# Nanobody substitutions against an ArnR1-like winged helix-turn-helix protein

The surface this nanobody comes to cover spans two helices, neighbouring loops and short stretches of strand, with charged, polar and hydrophobic side chains close together. It belongs to an ArnR1-like winged helix-turn-helix domain-containing protein from a Candidatus Bathyarchaeota archaeon.

Target sequence: MRCFEENAGRVKTLRKHKRCCLKIMADILSVLTTRKNVRKTHIMYGANLSYTLLNRYLDEALNANLIRQNHDGYYKITSKGISFLNTYDSYIKKKEQVKEKIMEMNNKKSELQHLLSPQDI

Starting nanobody: QVQLVETGGGLVQAGGSLRLSCAASGNNFYVAKMGWYRQAPGKQRELVAAIALMGITKYADSVQGRFTISRDNAKNAVYLQMNSLTPEDTAVYFCNAFVVFDDPDDRLEDYWGQGTQVTVSS

Predicted starting complex, target first:
Amino acid sequence: MRCFEENAGRVKTLRKHKRCCLKIMADILSVLTTRKNVRKTHIMYGANLSYTLLNRYLDEALNANLIRQNHDGYYKITSKGISFLNTYDSYIKKKEQVKEKIMEMNNKKSELQHLLSPQDI
Amino acid sequence: QVQLVETGGGLVQAGGSLRLSCAASGNNFYVAKMGWYRQAPGKQRELVAAIALMGITKYADSVQGRFTISRDNAKNAVYLQMNSLTPEDTAVYFCNAFVVFDDPDDRLEDYWGQGTQVTVSS
């Protein structure tokens, strides 16, 4: 699965926060966990996406069978879509644990650097 | 094919606390959303709190700040911590689960518990 962006993807030194494609998919699927009959416009607002970007991610989600579109044109989440959300939740929790361990390691490194400093007074 | 088992109801003094628990059991399903509803005598059933799969919560205004909903996805369980209880919280509390079955149709269904009585004495 490829991440899609509306921008050309040029790298700048801006303080932009762009969601990764896994987060965007999780946001889309999360909207579909709240009720049975969800329209595209509800997903667009609930996941904070432009129409163009939404369509690209919906196509990917349909192709991967994370969602289904019923005969009336409404969207619903599949069991595979729920599995994606469960896995994403686990991934985010583990990612936060790794960040905490990196912080602990960096704190120890800083303590060691302080202990190596010449003592003032 | 999903059963919801509620525990933790009972009688408590005003200002007290209770913790409700509910677990969903069955085969070949995933829980998309869980929640608690309540029904007091002479009133319609109302939402108390809900929690989506990714942890986003919603509370009724009357319980905001006093009640806390949480879930354990590995156990398919939902919990409601109820603090600072008042007699107006007296009701039958129902567990609700919105589930997706792992079958060819990916059926989406709501399930309800039998209800557990919470009584808050003045």

Nothing here is measured: all structures and binding effects are computational predictions. Numbering runs sequentially along each chain and follows no antibody scheme. Substitutions are always in the binder, mostly named with their binding loop (CDR1, CDR2 or CDR3). Each variant is built on the running best and compared with it, beginning with the starting nanobody, which cannot be placed reliably on the target.

## A32P and F101R

This variant puts proline in CDR1 and arginine in CDR3, replacing residues with no known partners. Predicted affinity is compromised, and both substitutions are discarded. The placement stays uncertain, so contacts offer no explanation.

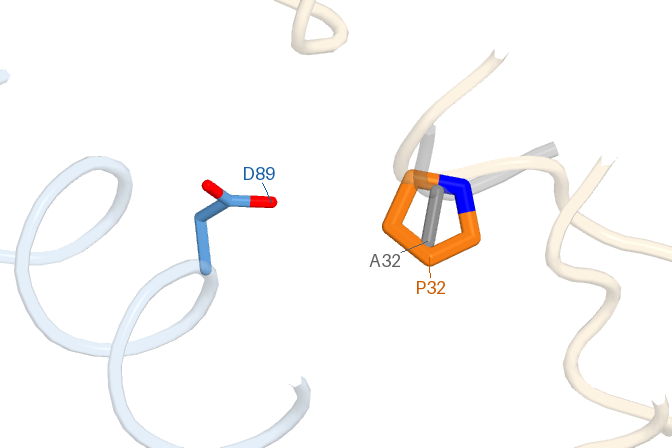
A32P near target D89, with the old binder laid onto the new pose; close-ups show the old side chain gray, the new one orange and target residues blue. The close-ups each come from a single predicted structure, whose polar contacts are dashed; the text counts only contacts that most of the models share.

## M54R

Arginine replaces a CDR2 methionine whose contacts are likewise unknown. In predicted binding, the variant is on par with the running best and is not kept. R54 is modelled against target S30 and L85, with salt bridges to D27 and D89. Attractive charge pairs evidently need not improve the whole design.

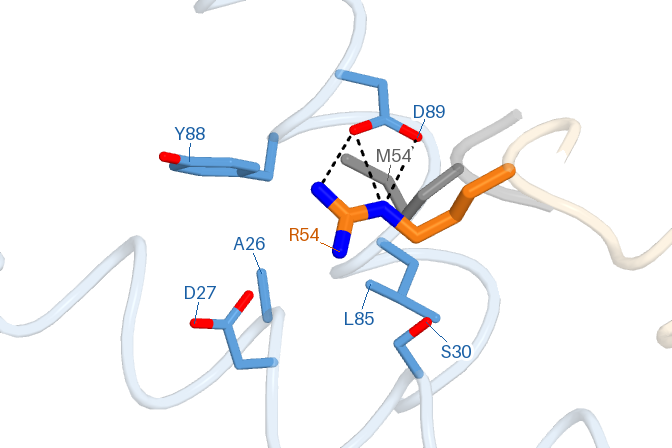
M54R with target A26, D27, S30, L85, Y88 and D89.

## A32Y

A large aromatic ring replaces the small CDR1 alanine, which has no assignable partner. Swapped into the running best, it is predicted to impair binding and is dropped. Without a trustworthy pose, the cause remains open.

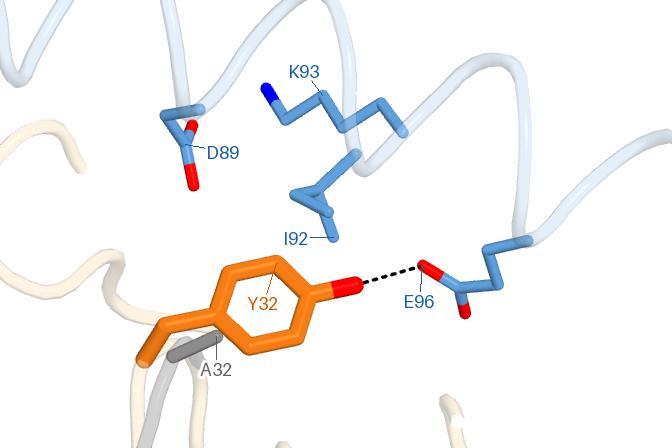
A32Y near target D89, I92, K93 and E96, with the old binder laid onto the new pose.

## M54A and F98W

Here a CDR2 side chain shrinks and a CDR3 ring grows, both at positions without established contacts. The computed verdict is weakened binding, so neither stays. This variant also fails to settle convincingly on the target.

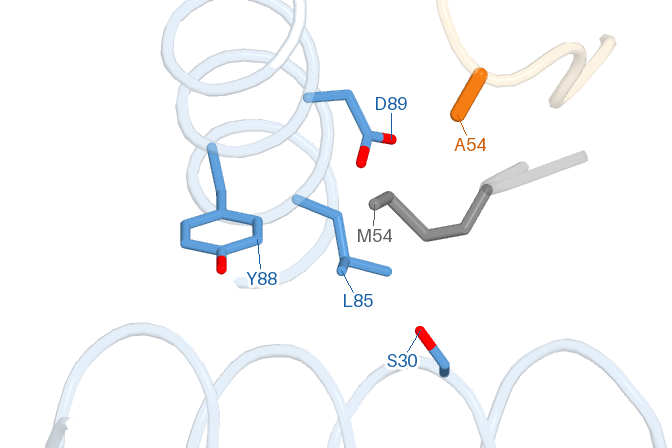
M54A with target S30, L85, Y88 and D89.

## K33L

Leucine replaces a CDR1 lysine with no defined partner. Predicted affinity improves, and this becomes the running best. The binder now has a credible pose, with L33 against target T34. A neutral side chain plausibly suits the threonine's methyl group and avoids repulsion from target R35 and K36.

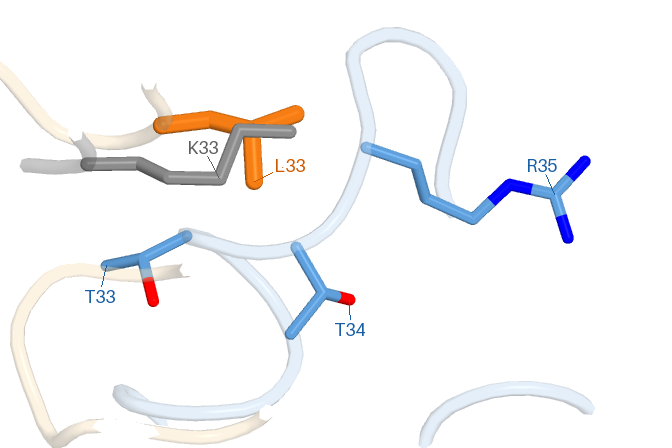
K33L with target T33, T34 and R35.

## L53Y and F98I

In CDR2, L53 rests on target T33, I82 and L85; in CDR3, F98 lies along target R35 and K36. With both substituted, the binder is predicted to be superior to the running best, and the pair is kept.

Y53 retains leucine's partners and adds hydrogen bonds through the backbone to T33 and through its side chain to target N86. Tyrosine can cover a hydrophobic patch while satisfying its polar rim. I98 keeps phenylalanine's partners, though, and may share the credit.

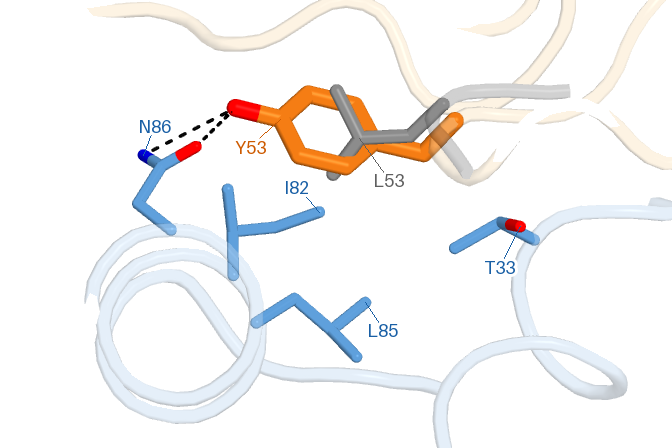
L53Y with target T33, I82, L85 and N86.

## L108Q

L108 in CDR3 touches target K36 and K76. Swapping in glutamine leaves predicted binding essentially unaltered, so the running best stands. Q108 contacts only K76, and binder I98 loses target R35. Those lost contacts appear to matter little.

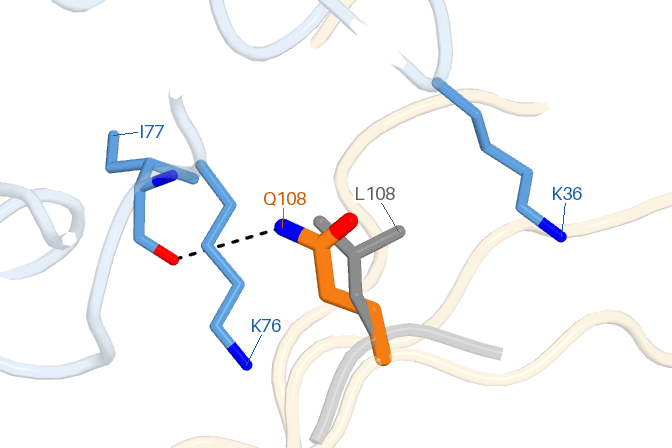
L108Q with target K36, K76 and I77.

## Y30F and E109P

Y30 in CDR1 lies on target S79 and I82, while E109 in CDR3 has no lasting contact. Predicted binding weakens, and both substitutions are rejected.

F30 keeps only I82, and P109 grazes target K36. Binder P104 and D105 lose backbone hydrogen bonds to target R68 and K76, respectively. Proline may distort CDR3, but the missing tyrosine hydroxyl could also matter.

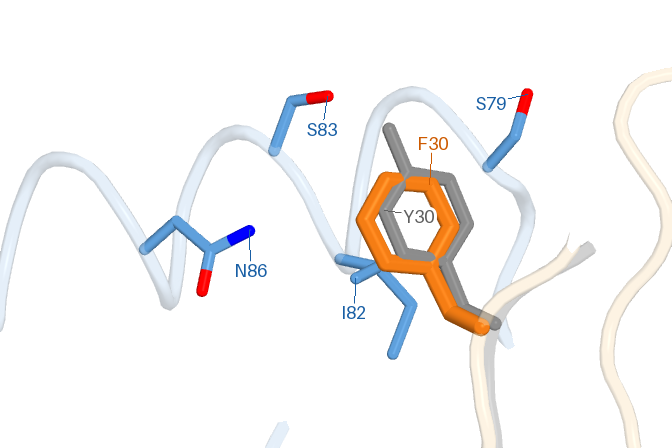
Y30F with target S79, I82, S83 and N86.

## M54R and L108Q

Two earlier substitutions return together. M54 now touches target S30, L85 and D89, and L108 touches target K36 and K76. Predicted affinity improves, and both are carried forward.

R54 keeps S30 and L85 and forms a salt bridge with D89, while Q108 again retains only K76. Since L108Q alone is neutral on this background, arginine is the likelier contributor. Its earlier lack of benefit suggests that it depends on the rest of the interface.

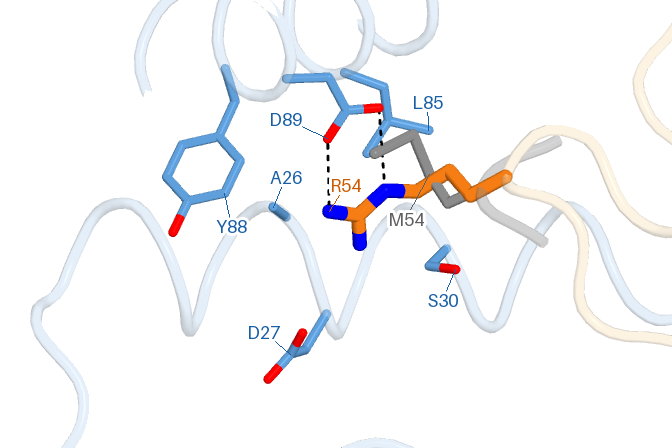
M54R with target A26, D27, S30, L85, Y88 and D89.

## I56E and D105R

I56 in CDR2 only brushes target S30 and T34, and D105 in CDR3 skims target R68. The variant is predicted to bind better than the running best and replaces it.

E56 and R105 remain marginal, near T34 and R68 respectively, while binder D110 gains contact with target K36. These contacts do not clearly explain the gain.

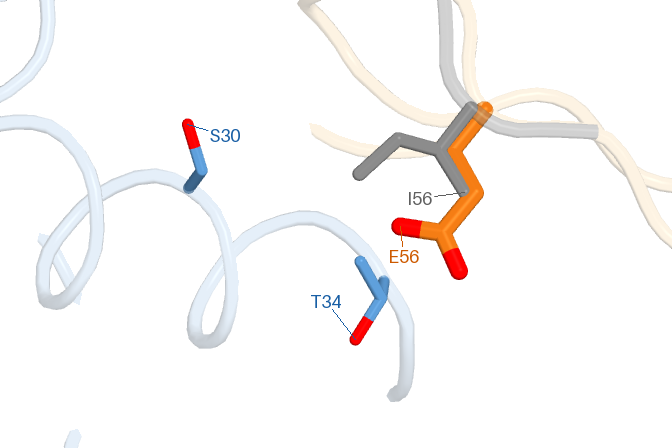
I56E with target S30 and T34.

## F101N

F101 in CDR3 makes only glancing contact with target S79. Swapping in asparagine boosts predicted binding, and it is kept.

N101 makes a backbone hydrogen bond to target R68. Binder V100 gains target I77 and I82, and binder D102 bonds to the backbone of S79, although binder Y30 and D106 lose hydrogen bonds. Replacing an underused ring may let the loop settle differently.

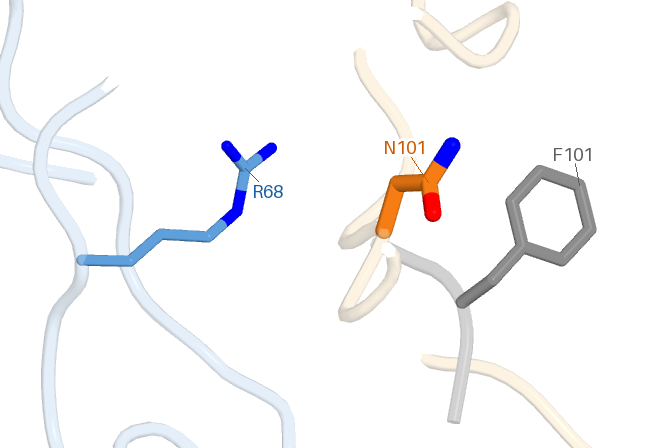
F101N with target R68, the old binder laid onto the new pose.

## D110E

D110 in CDR3 rests against target K36 in a salt bridge. With glutamate, computed binding is about unchanged, so aspartate stays. E110 preserves both interactions, suggesting that either acid can reach the flexible lysine.

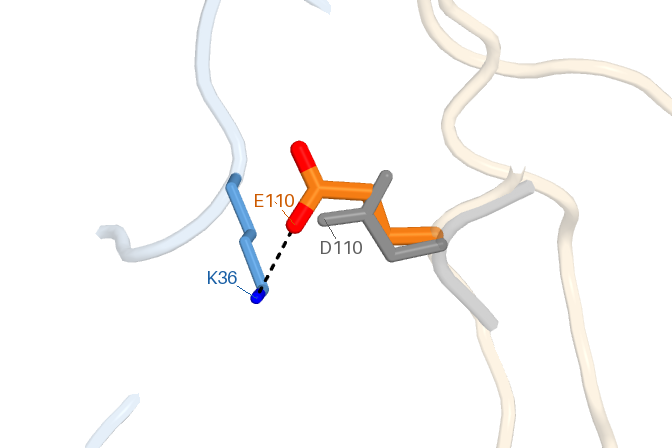
D110E with target K36.

## Y53V and D110G

Y53 touches target T33, I82 and N86, hydrogen bonding with T33 and N86, while D110 pairs with target K36. Predicted affinity is severely compromised, and the variant is discarded.

V53 touches only T33 and loses the hydrogen bonds, presumably being too short to span the two helices. G110 has no persistent partner. This variant alone cannot apportion the loss.

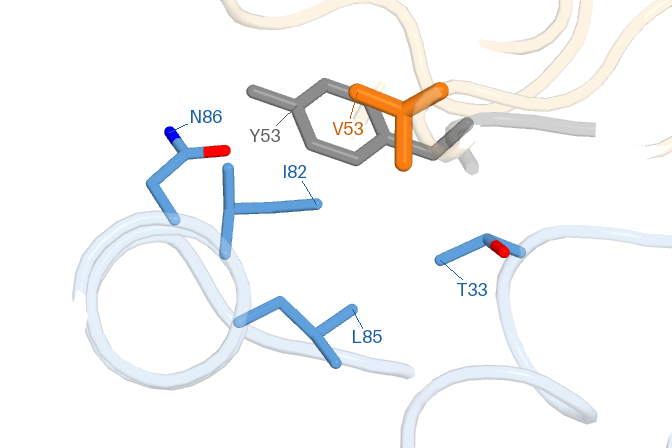
Y53V with target T33, I82, L85 and N86.

## Y30L and E109K

Y30 lies against target S79 and I82, and E109 now forms a salt bridge with target K76. The variant is predicted to be inferior to the running best and is dropped.

L30 keeps tyrosine's partners, whereas K109 disengages. Reversing a charge beside a lysine is a plausible cause, though losing the aromatic ring may contribute.

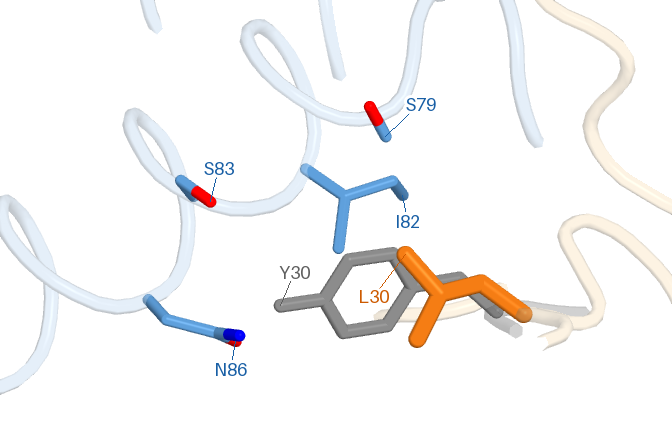
Y30L with target S79, I82, S83 and N86.

## R54S and D110T

R54 touches target L85 and pairs with target D89; D110 pairs with target K36. Swapping in two small polar residues impairs predicted binding, so neither is retained.

S54 reaches only target S30, and T110 hydrogen bonds to K36. Both salt bridges disappear, along with Y53's backbone bond to target T33, and any of these losses could contribute.

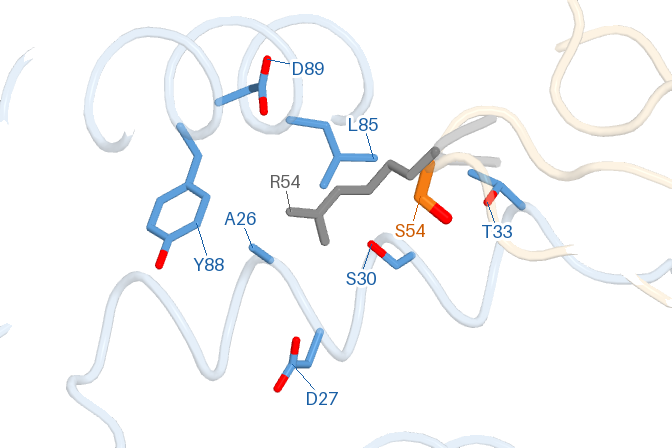
R54S with target A26, D27, S30, T33, L85, Y88 and D89.

## R54L and D102H

R54 again starts against target L85 and D89, while D102 in CDR3 hydrogen bonds to both the backbone and side chain of target S79. The computed verdict is weaker binding, and the running best stands.

L54 touches the same partners but cannot form a salt bridge. H102 touches S79 without hydrogen bonding, and binder V100 and N101 lose contacts. Mere proximity seems a poor replacement for matched polar groups.

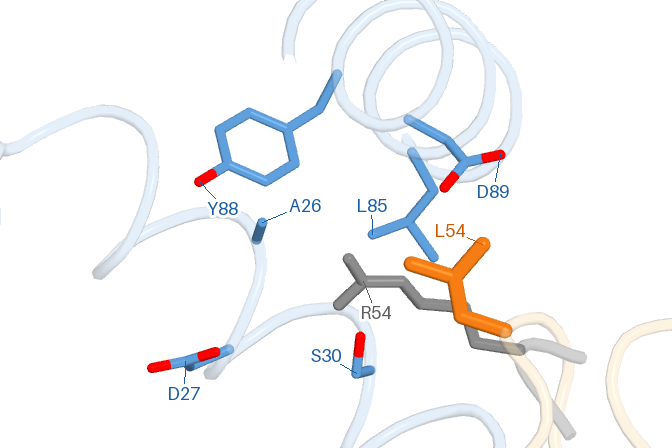
R54L with target A26, D27, S30, L85, Y88 and D89.

## D103N and D110G

In CDR3, D103 has no consistent partner, and D110 pairs with target K36. Predicted affinity is about unaltered, and the pair is not adopted.

N103 grazes target R68, G110 disengages, and binder E109 picks up K36. Unless D103N compensates, the D110 salt bridge is dispensable. That points to Y53V as the main cause of the earlier large loss.

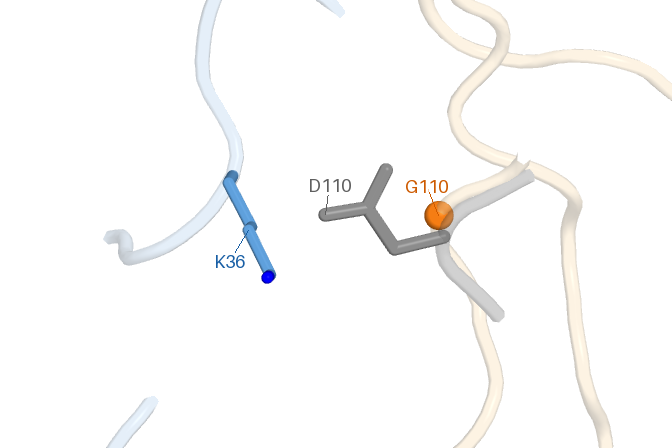
D110G with target K36.

## The overall best design

The best design carries K33L, L53Y, M54R, I56E, F98I, F101N, D105R and L108Q. It is predicted to bind far better than the start, with a confidently modelled interface.

Final nanobody: QVQLVETGGGLVQAGGSLRLSCAASGNNFYVALMGWYRQAPGKQRELVAAIAYRGETKYADSVQGRFTISRDNAKNAVYLQMNSLTPEDTAVYFCNAIVVNDDPRDRQEDYWGQGTQVTVSS

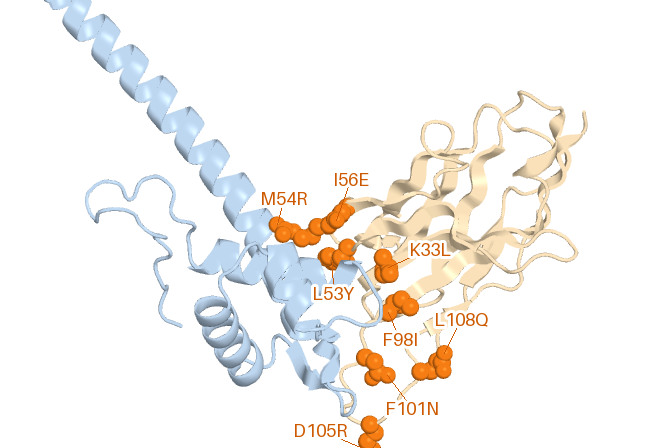
The whole final complex, with the target pale blue, the binder pale orange and side chains that differ from the start as orange spheres.

## What this target wants from a binder

Across the helices, the predictions favor leucine over lysine at binder position 33, against target T34 and R35. Position 53 suits tyrosine, which spans target T33 and I82 and hydrogen bonds to N86. With these in place, position 54 favors arginine, long enough to touch target L85 and pair with D89. Binder Y30 covers target S79 and I82, and variants replacing it fare worse, although each includes another substitution.

In CDR3, the predictions favor asparagine over phenylalanine at 101. The preferred arrangement has hydrophobic I98 against target K36, V100 against target I77 through S79 and I82, and D102 hydrogen bonding to S79. Acidic residues at 109 and 110 complement target K76 and K36, though 110 appears tolerant.

The predictions most strongly discourage shrinking Y53. They also disfavor tyrosine at 32, at least in the starting design. Evidence from paired substitutions argues more tentatively against proline at 32, uncharged replacements for R54, histidine at 102, and proline or lysine at 109.